User: The target is GABA type A receptor-associated protein, and the binder is a nanobody.

Target sequence: MKFLYKEEHPFEKRRSEGEKIRKKYPDRVPVIVEKAPKARIGDLDKKKYLVPSDLTVGQFYFLIRKRIHLRAEDALFFFVNNVIPPTSATMGQLYQEHHEEDFFLYIAYSDESVYGI

Starting nanobody: EVQLVESGGGLVQAGGFLRLSCELRGSTLSNYIVAWFRQAPGKEREFVAGMVGGTTYAEFVKGRFTISRDNAKSTVYLQMSSLKPEDTAIYFCARDLLAFDPSSPSSFDYWGRGTQVTVSS

A model of the two together, with the target as the first chain:
Amino acid sequence: MKFLYKEEHPFEKRRSEGEKIRKKYPDRVPVIVEKAPKARIGDLDKKKYLVPSDLTVGQFYFLIRKRIHLRAEDALFFFVNNVIPPTSATMGQLYQEHHEEDFFLYIAYSDESVYGI
Amino acid sequence: EVQLVESGGGLVQAGGFLRLSCELRGSTLSNYIVAWFRQAPGKEREFVAGMVGGTTYAEFVKGRFTISRDNAKSTVYLQMSSLKPEDTAIYFCARDLLAFDPSSPSSFDYWGRGTQVTVSS
Repeated sequence: MKFLYKEEHPFEKRRSEGEKIRKKYPDRVPVIVEKAPKARIGDLDKKKYLVPSDLTVGQFYFLIRKRIHLRAEDALFFFVNNVIPPTSATMGQLYQEHHEEDFFLYIAYSDESVYGI
Repeated sequence: EVQLVESGGGLVQAGGFLRLSCELRGSTLSNYIVAWFRQAPGKEREFVAGMVGGTTYAEFVKGRFTISRDNAKSTVYLQMSSLKPEDTAIYFCARDLLAFDPSSPSSFDYWGRGTQVTVSS
């Protein structure tokens, strides 16, 4: 999956920041959230978040819906490594499984159940 | 639905003391990142103090201010001492569950209306 954050920020800067944040806030995980390519959905004004580890994916999903200003009938899907994560997992579990070498977890969102369409 | 209500501002002489309060209405305070910012006329909002597990202070505070929280009352405090005329500003509290950088105003989506602090010489 492609993330503009990685194109705009050199790896060593991202890794240094992610490592510092993880050490400073061990009960939270750093997350990058971006709109998937070609998605027809509202924008987030922020890409970078520090998320409580015990927050469920479903709870995070709800918070992102509010920030995009989605209506109840509007579809929203998350993708982590091209897979839709289970809503019952915690953000800490998702981070442990899928964080990148820069210590960030990367999440794409879309109105479609398939990434990139 | 969720409201932040600041209080405790006012006019005080240099060297004096104030305690600002920020009450979180309609929600509980636990797990939130909370911060105080201030804005003087013609200037951008600047970070004063923040609380994410631990406390963080702007360099200009130099031990004069203390941030604390009371989760039972859903209230955050800023205890200010040794006040200077340059501390004159509107003081805002902000909170967010997901804020990445508590020292950056752009990290927060939920803000109070502010309370005026005026320090006379």

What is the site like?

Advisor: Numbering each chain sequentially, the target offers one hydrophobic patch around Ile21, Pro30, Leu50 and Phe104, and another around Tyr49, Val51, Phe60 and Leu63. Its Arg28, Lys46, Lys48, Lys66 and Arg67 add positive charge. All structures and outcomes here are computed predictions, with no affinity measured.

User: In CDR3, binder Ala99 only grazes target Leu50. What does A99V do?

Advisor: It ranks worse than the start. No reliable pose emerges, but a branched side chain may fit poorly here.

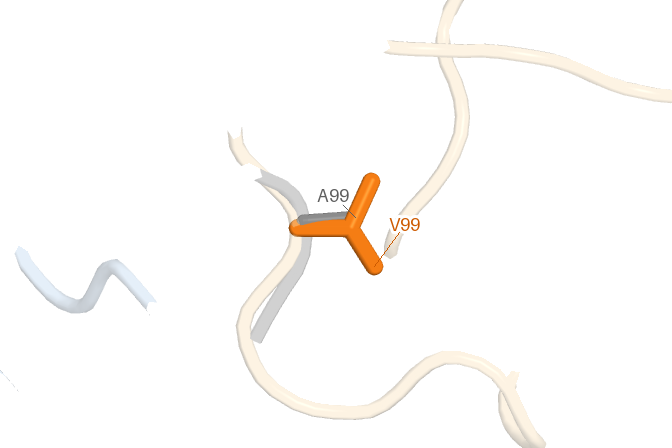
A99V, with no target residue near enough to draw; close-ups show old side chains gray, new ones orange and target residues blue. In every panel, a dashed line is a polar contact in that particular model; a bond that most other predictions lack is treated as absent in the text.

User: What about A99R+F100H+S107E? Besides Ala99, this changes CDR3's Phe100, nestled in the target's Ile21 patch, and Ser107, which brushes target Lys46.

Advisor: It is a large predicted loss, with the pose uncertain. Histidine may be too polar for the patch, though the mutations cannot be separated.

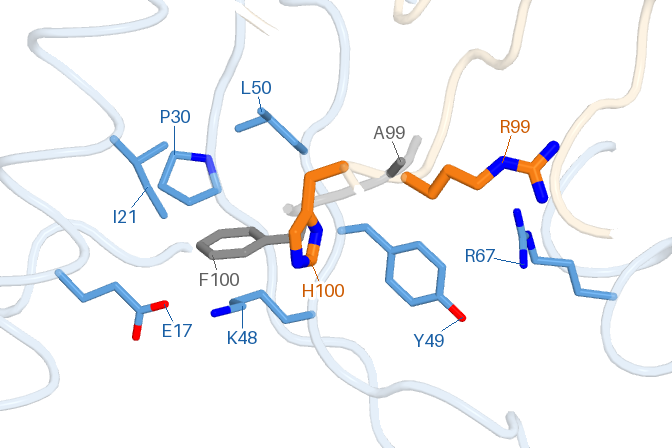
F100H and A99R, with target Ile21, Lys48, Leu50 and Arg67.

User: And S107R alone, at that light contact with target Lys46?

Advisor: It is computed to be strongly unfavorable. The binding mode is unresolved, but repulsion between arginine and the target's lysines is plausible.

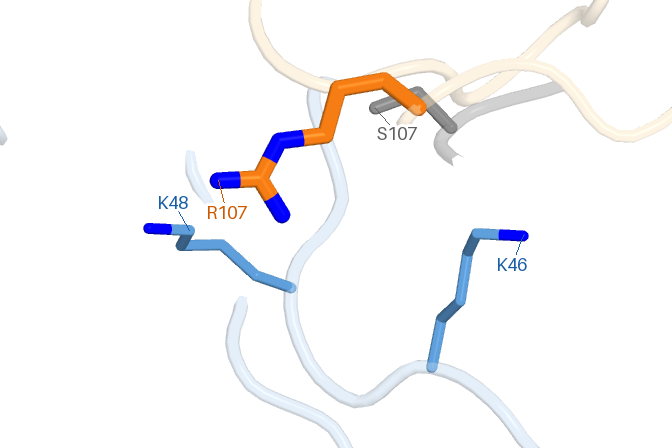
S107R, with target Lys46 and Lys48.

User: How does F100Q+S107W fare, changing the ring in the Ile21 patch and the serine by Lys46?

Advisor: It ranks far worse and settles into no dependable pose. Glutamine probably replaces the hydrophobic ring poorly, and tryptophan's bulk may also matter.

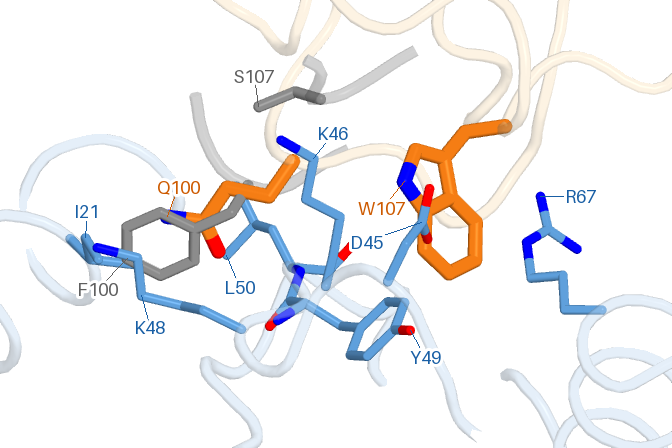
F100Q and S107W, with target Ile21, Lys46, Lys48 and Leu50.

User: In CDR3, Asp96 forms a salt bridge with target Arg67, and Ser106 has a backbone hydrogen bond with target Lys46. What about D96T+S106A?

Advisor: This variant is expected to be a weaker binder. Its placement is uncertain, but threonine cannot form the salt bridge, which may contribute.

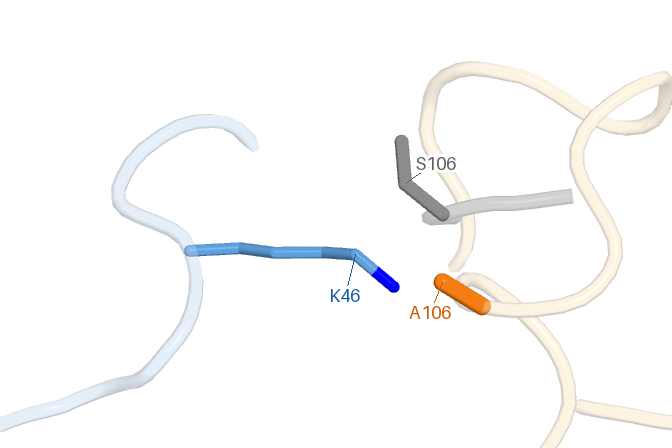
S106A, with target Lys46.

User: CDR3's Leu97 rests on target Pro52 and has a backbone hydrogen bond with target Arg28. What if L97D+S107M changes it and the serine by Lys46?

Advisor: That is predicted to destabilize the complex greatly. No trustworthy pose results, though aspartate may be costly in nonpolar surroundings.

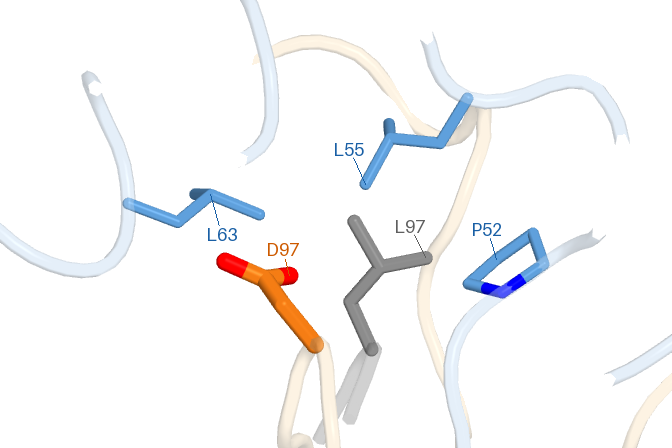
L97D, with target Pro52, Leu55 and Leu63.

User: Take L29F+V52M+F100W. CDR1's Leu29 has no lasting contact, CDR2's Val52 touches target Tyr25, and Phe100 occupies the Ile21 patch.

Advisor: It ranks better and becomes the best design so far. Trp100 keeps the old ring's partners, Met52 touches target Leu50 as well as Tyr25, and Phe29 makes no steady contact. Fuller hydrophobic packing probably helps, but no single mutation can take the credit.

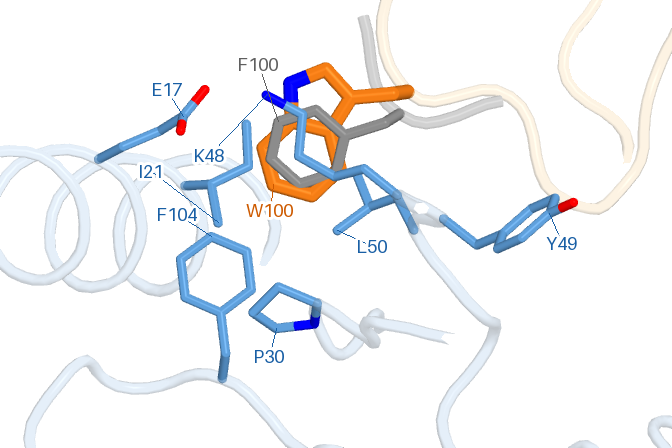
F100W, with target Glu17, Ile21, Pro30, Leu50 and Phe104.

User: On that background, what about F29I+I33S+L98R? Phe29 is off the interface, and CDR1's Ile33 leans on target Arg28. CDR3's Leu98 fills the Phe60 patch and hydrogen-bonds to target Leu50, backbone to backbone.

Advisor: The predicted loss is large, and the pose is unclear. A likely culprit is arginine entering a hydrophobic patch beside target Arg67.

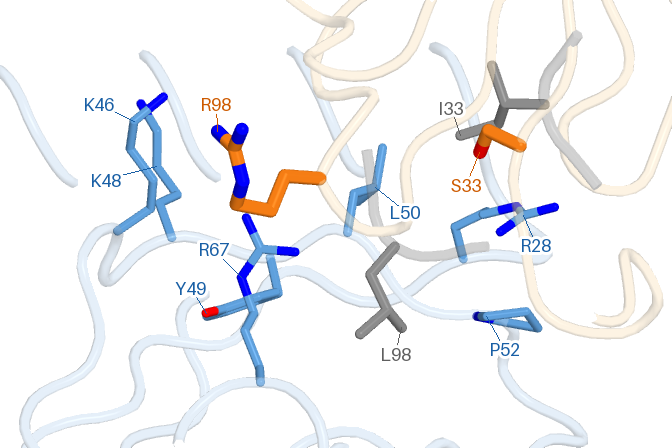
L98R and I33S, with target Arg28, Tyr49, Leu50 and Arg67.

User: And L98E+A99I, changing that same leucine and the alanine skimming target Leu50?

Advisor: It ranks far worse, again without a reliable pose. Burying either charge at binder position 98 may be costly, although isoleucine could also crowd position 99.

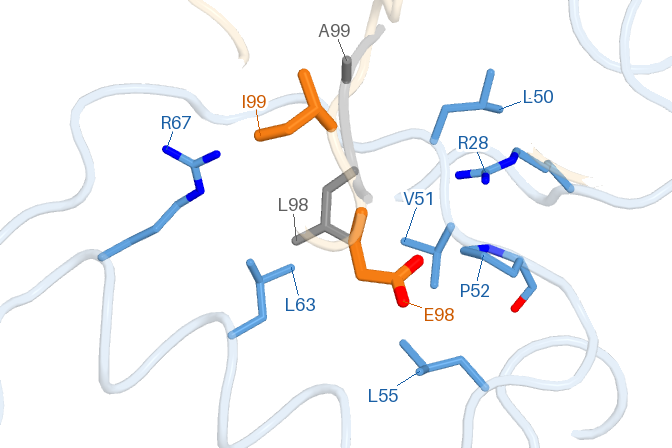
L98E and A99I, with target Leu50, Val51, Leu63 and Arg67.

User: What about N31M+L97P+Y110L? CDR1's Asn31 and Leu97 both have backbone hydrogen bonds with target Arg28, while CDR3's Tyr110 grazes target Lys66.

Advisor: It is computed to be unfavorable. Met31 meets target Leu55 and Gln59, Pro97 meets target Leu63, and Leu110 has no steady partner. Both Arg28 hydrogen bonds disappear, as does binder Asp109's salt bridge to target Lys46, so the new packing probably fails to repay the lost polar contacts.

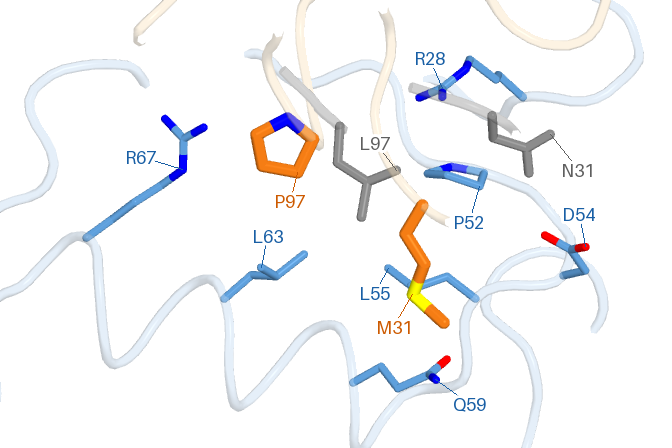
L97P and N31M, with target Arg28, Leu55, Gln59 and Leu63.

User: CDR3's Asp109 forms salt bridges with target Lys46 and Arg67, while Ser107 just brushes Lys46. How does S107E+D109M do?

Advisor: It is a predicted gain, and both mutations are carried forward. Glu107 takes over the Lys46 salt bridge and Met109 lies against target Lys66 and Arg67, though binder Ser106 loses its hydrogen bond. The pair seems to preserve charge pairing while adding packing along those long basic side chains.

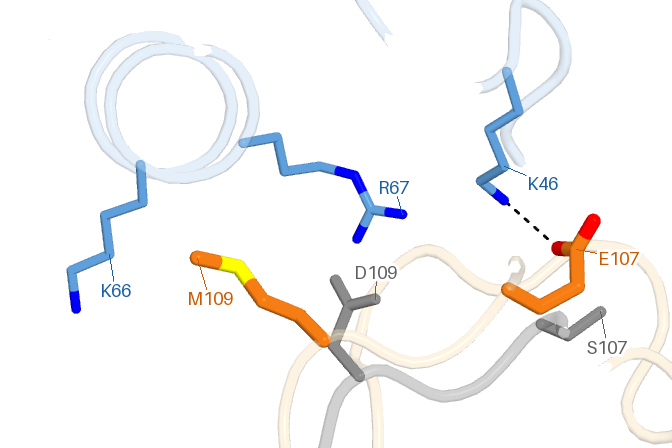
D109M and S107E, with target Lys46, Lys66 and Arg67.

User: What about N31D+D96R, at the binder's hydrogen bond to Arg28 and its salt bridge to Arg67?

Advisor: Expect a much weaker binder than the best design so far. The pose is doubtful, but Arg96 would plausibly turn attraction to target Arg67 into repulsion.

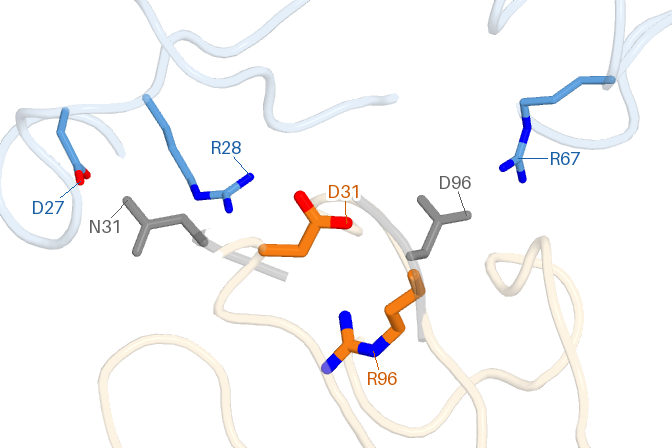
N31D and D96R laid onto the earlier design's pose, with target Asp27, Arg28 and Arg67.

User: CDR1's Val34 has no steady target contact. What does V34S do?

Advisor: It is predicted to stabilize the complex and joins the best design so far. Ser34 also stays off the target, but binder Phe29 now reaches target Leu55 and Gln59, while binder Leu97 leaves target Pro52. The effect looks indirect, perhaps through a shift in CDR1.

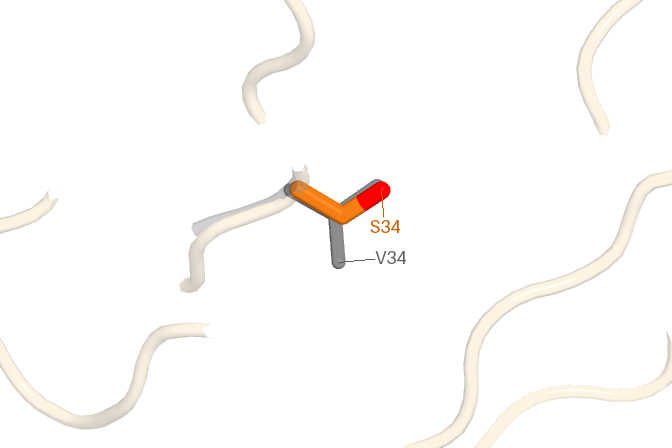
V34S, with no target residue near enough to draw.

User: And W100D, replacing the binder's ring in the Ile21 patch?

Advisor: It is computed to be highly unfavorable. Asp100 forms salt bridges with target Lys46 and Lys48 and still touches Leu50, but abandons Ile21, Pro30 and Phe104. Charge pairing apparently cannot substitute for filling this patch.

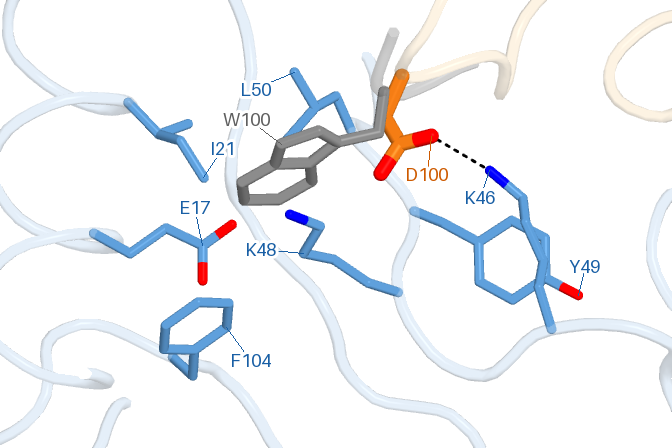
W100D, with target Ile21, Lys46, Lys48, Leu50 and Phe104.

User: What about D96Y+M109V? Binder Asp96 pairs with target Arg67, and Met109 lies along Lys66 and Arg67.

Advisor: It ranks far worse. Neither new residue holds a contact, binder Glu107 switches from Lys46 to Arg67, and binder Leu98 loses its backbone bond to Leu50. The changes seem to unsettle CDR3 more widely.

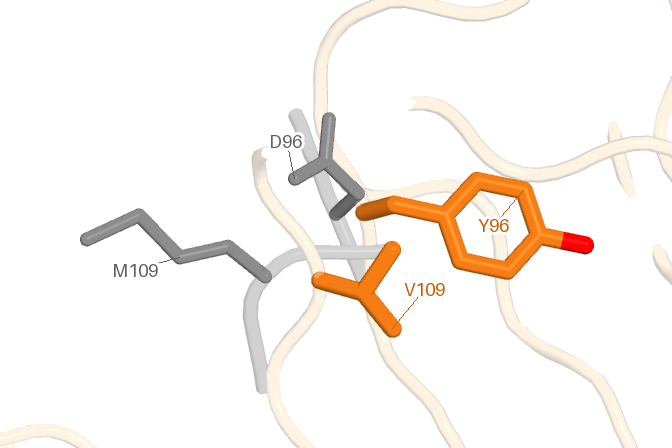
M109V and D96Y, with the old binder laid onto the new pose and no target residue near enough to draw.

User: How about I33A+G54S+S103R? Ile33 leans on target Arg28, while CDR2's Gly54 and CDR3's Ser103 have no steady contacts.

Advisor: It ranks about the same, so the mutations are not kept. Ala33 only skims Arg28, Ser54 grazes target Tyr25, and Arg103 finds no partner. Binder Met52 now meets Arg28, perhaps compensating for the smaller Ala33.

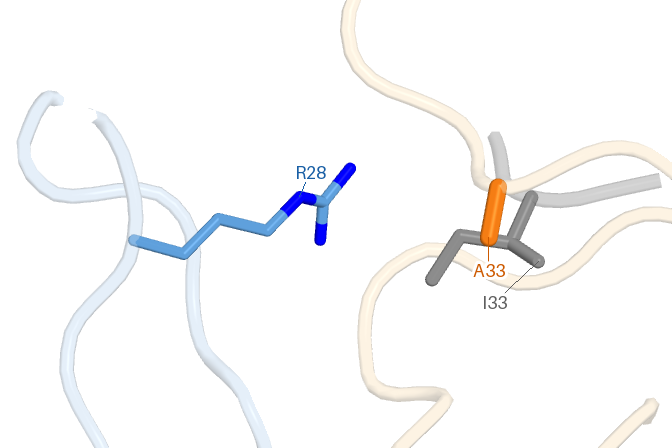
I33A, with target Arg28.

User: Binder Ala99 lightly touches target Lys46 and Leu50. What does A99Y do?

Advisor: It brings a large predicted loss. Tyr99 contacts target Arg28 and Leu50 and makes a backbone bond to Leu50. However, binder Leu98 loses its own such bond, Ile33 leaves Arg28, and Met52 leaves Leu50. As with valine, extra bulk here appears to fit poorly.

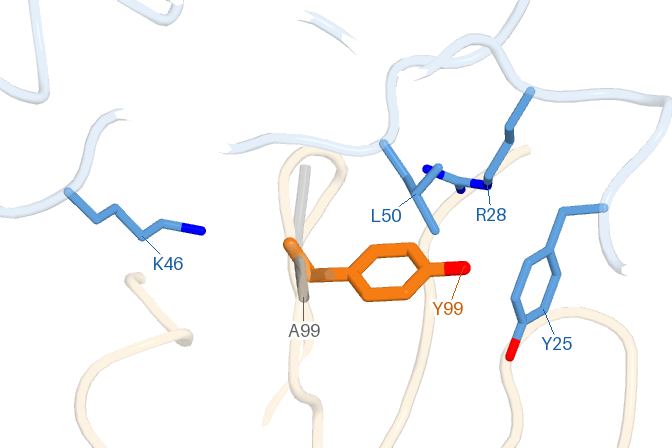
A99Y, with target Tyr25, Arg28, Lys46 and Leu50.

User: And F29Y+I33V+M52W? Binder Phe29 covers target Leu55, Gln59, Phe62 and Leu63, Ile33 meets Arg28, and Met52 meets Tyr25 and Leu50.

Advisor: This variant ranks worse. Tyr29 moves to target Pro52 and Asp54, hydrogen-bonding to the latter. Val33 only brushes Arg28, and Trp52 keeps Tyr25 alone. Reduced hydrophobic packing probably outweighs the new bond.

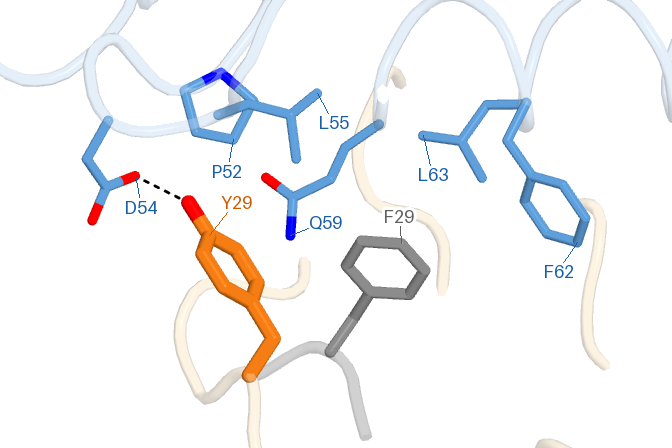
F29Y, with target Asp54, Leu55, Gln59, Phe62 and Leu63.

User: Which design is best overall?

Advisor: The one carrying L29F+V34S+V52M+F100W+S107E+D109M. It ranks far better than the start, and its predicted interface is confident.

Final sequence: EVQLVESGGGLVQAGGFLRLSCELRGSTFSNYISAWFRQAPGKEREFVAGMMGGTTYAEFVKGRFTISRDNAKSTVYLQMSSLKPEDTAIYFCARDLLAWDPSSPSEFMYWGRGTQVTVSS

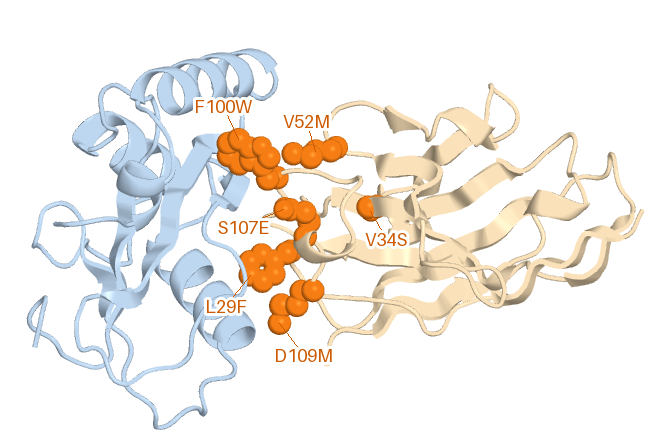
The final complex, with the target pale blue, the binder pale orange and side chains that differ from the start as orange spheres.

User: What does this target want from a binder?

Advisor: The predictions favor a CDR3 that fills both hydrophobic patches, with a large aromatic at binder position 100 and leucine at 98, whose backbone bonds to target Leu50. Between them, position 99 does best as a small alanine.

Around this core, they favor Asp96 and Glu107 pairing with target Arg67 and Lys46, Met109 along target Lys66 and Arg67, and backbone hydrogen bonds from Asn31 and Leu97 to target Arg28. Phe29 and Met52 extend the hydrophobic contact, with Ser34 apparently helping indirectly. Most of these preferences come from combined mutations, so individual contributions are uncertain.

The predictions argue against charged or polar side chains at binder positions 98 and 100, bulk at 99, and arginine at 96 or 107, facing the target's positive rim.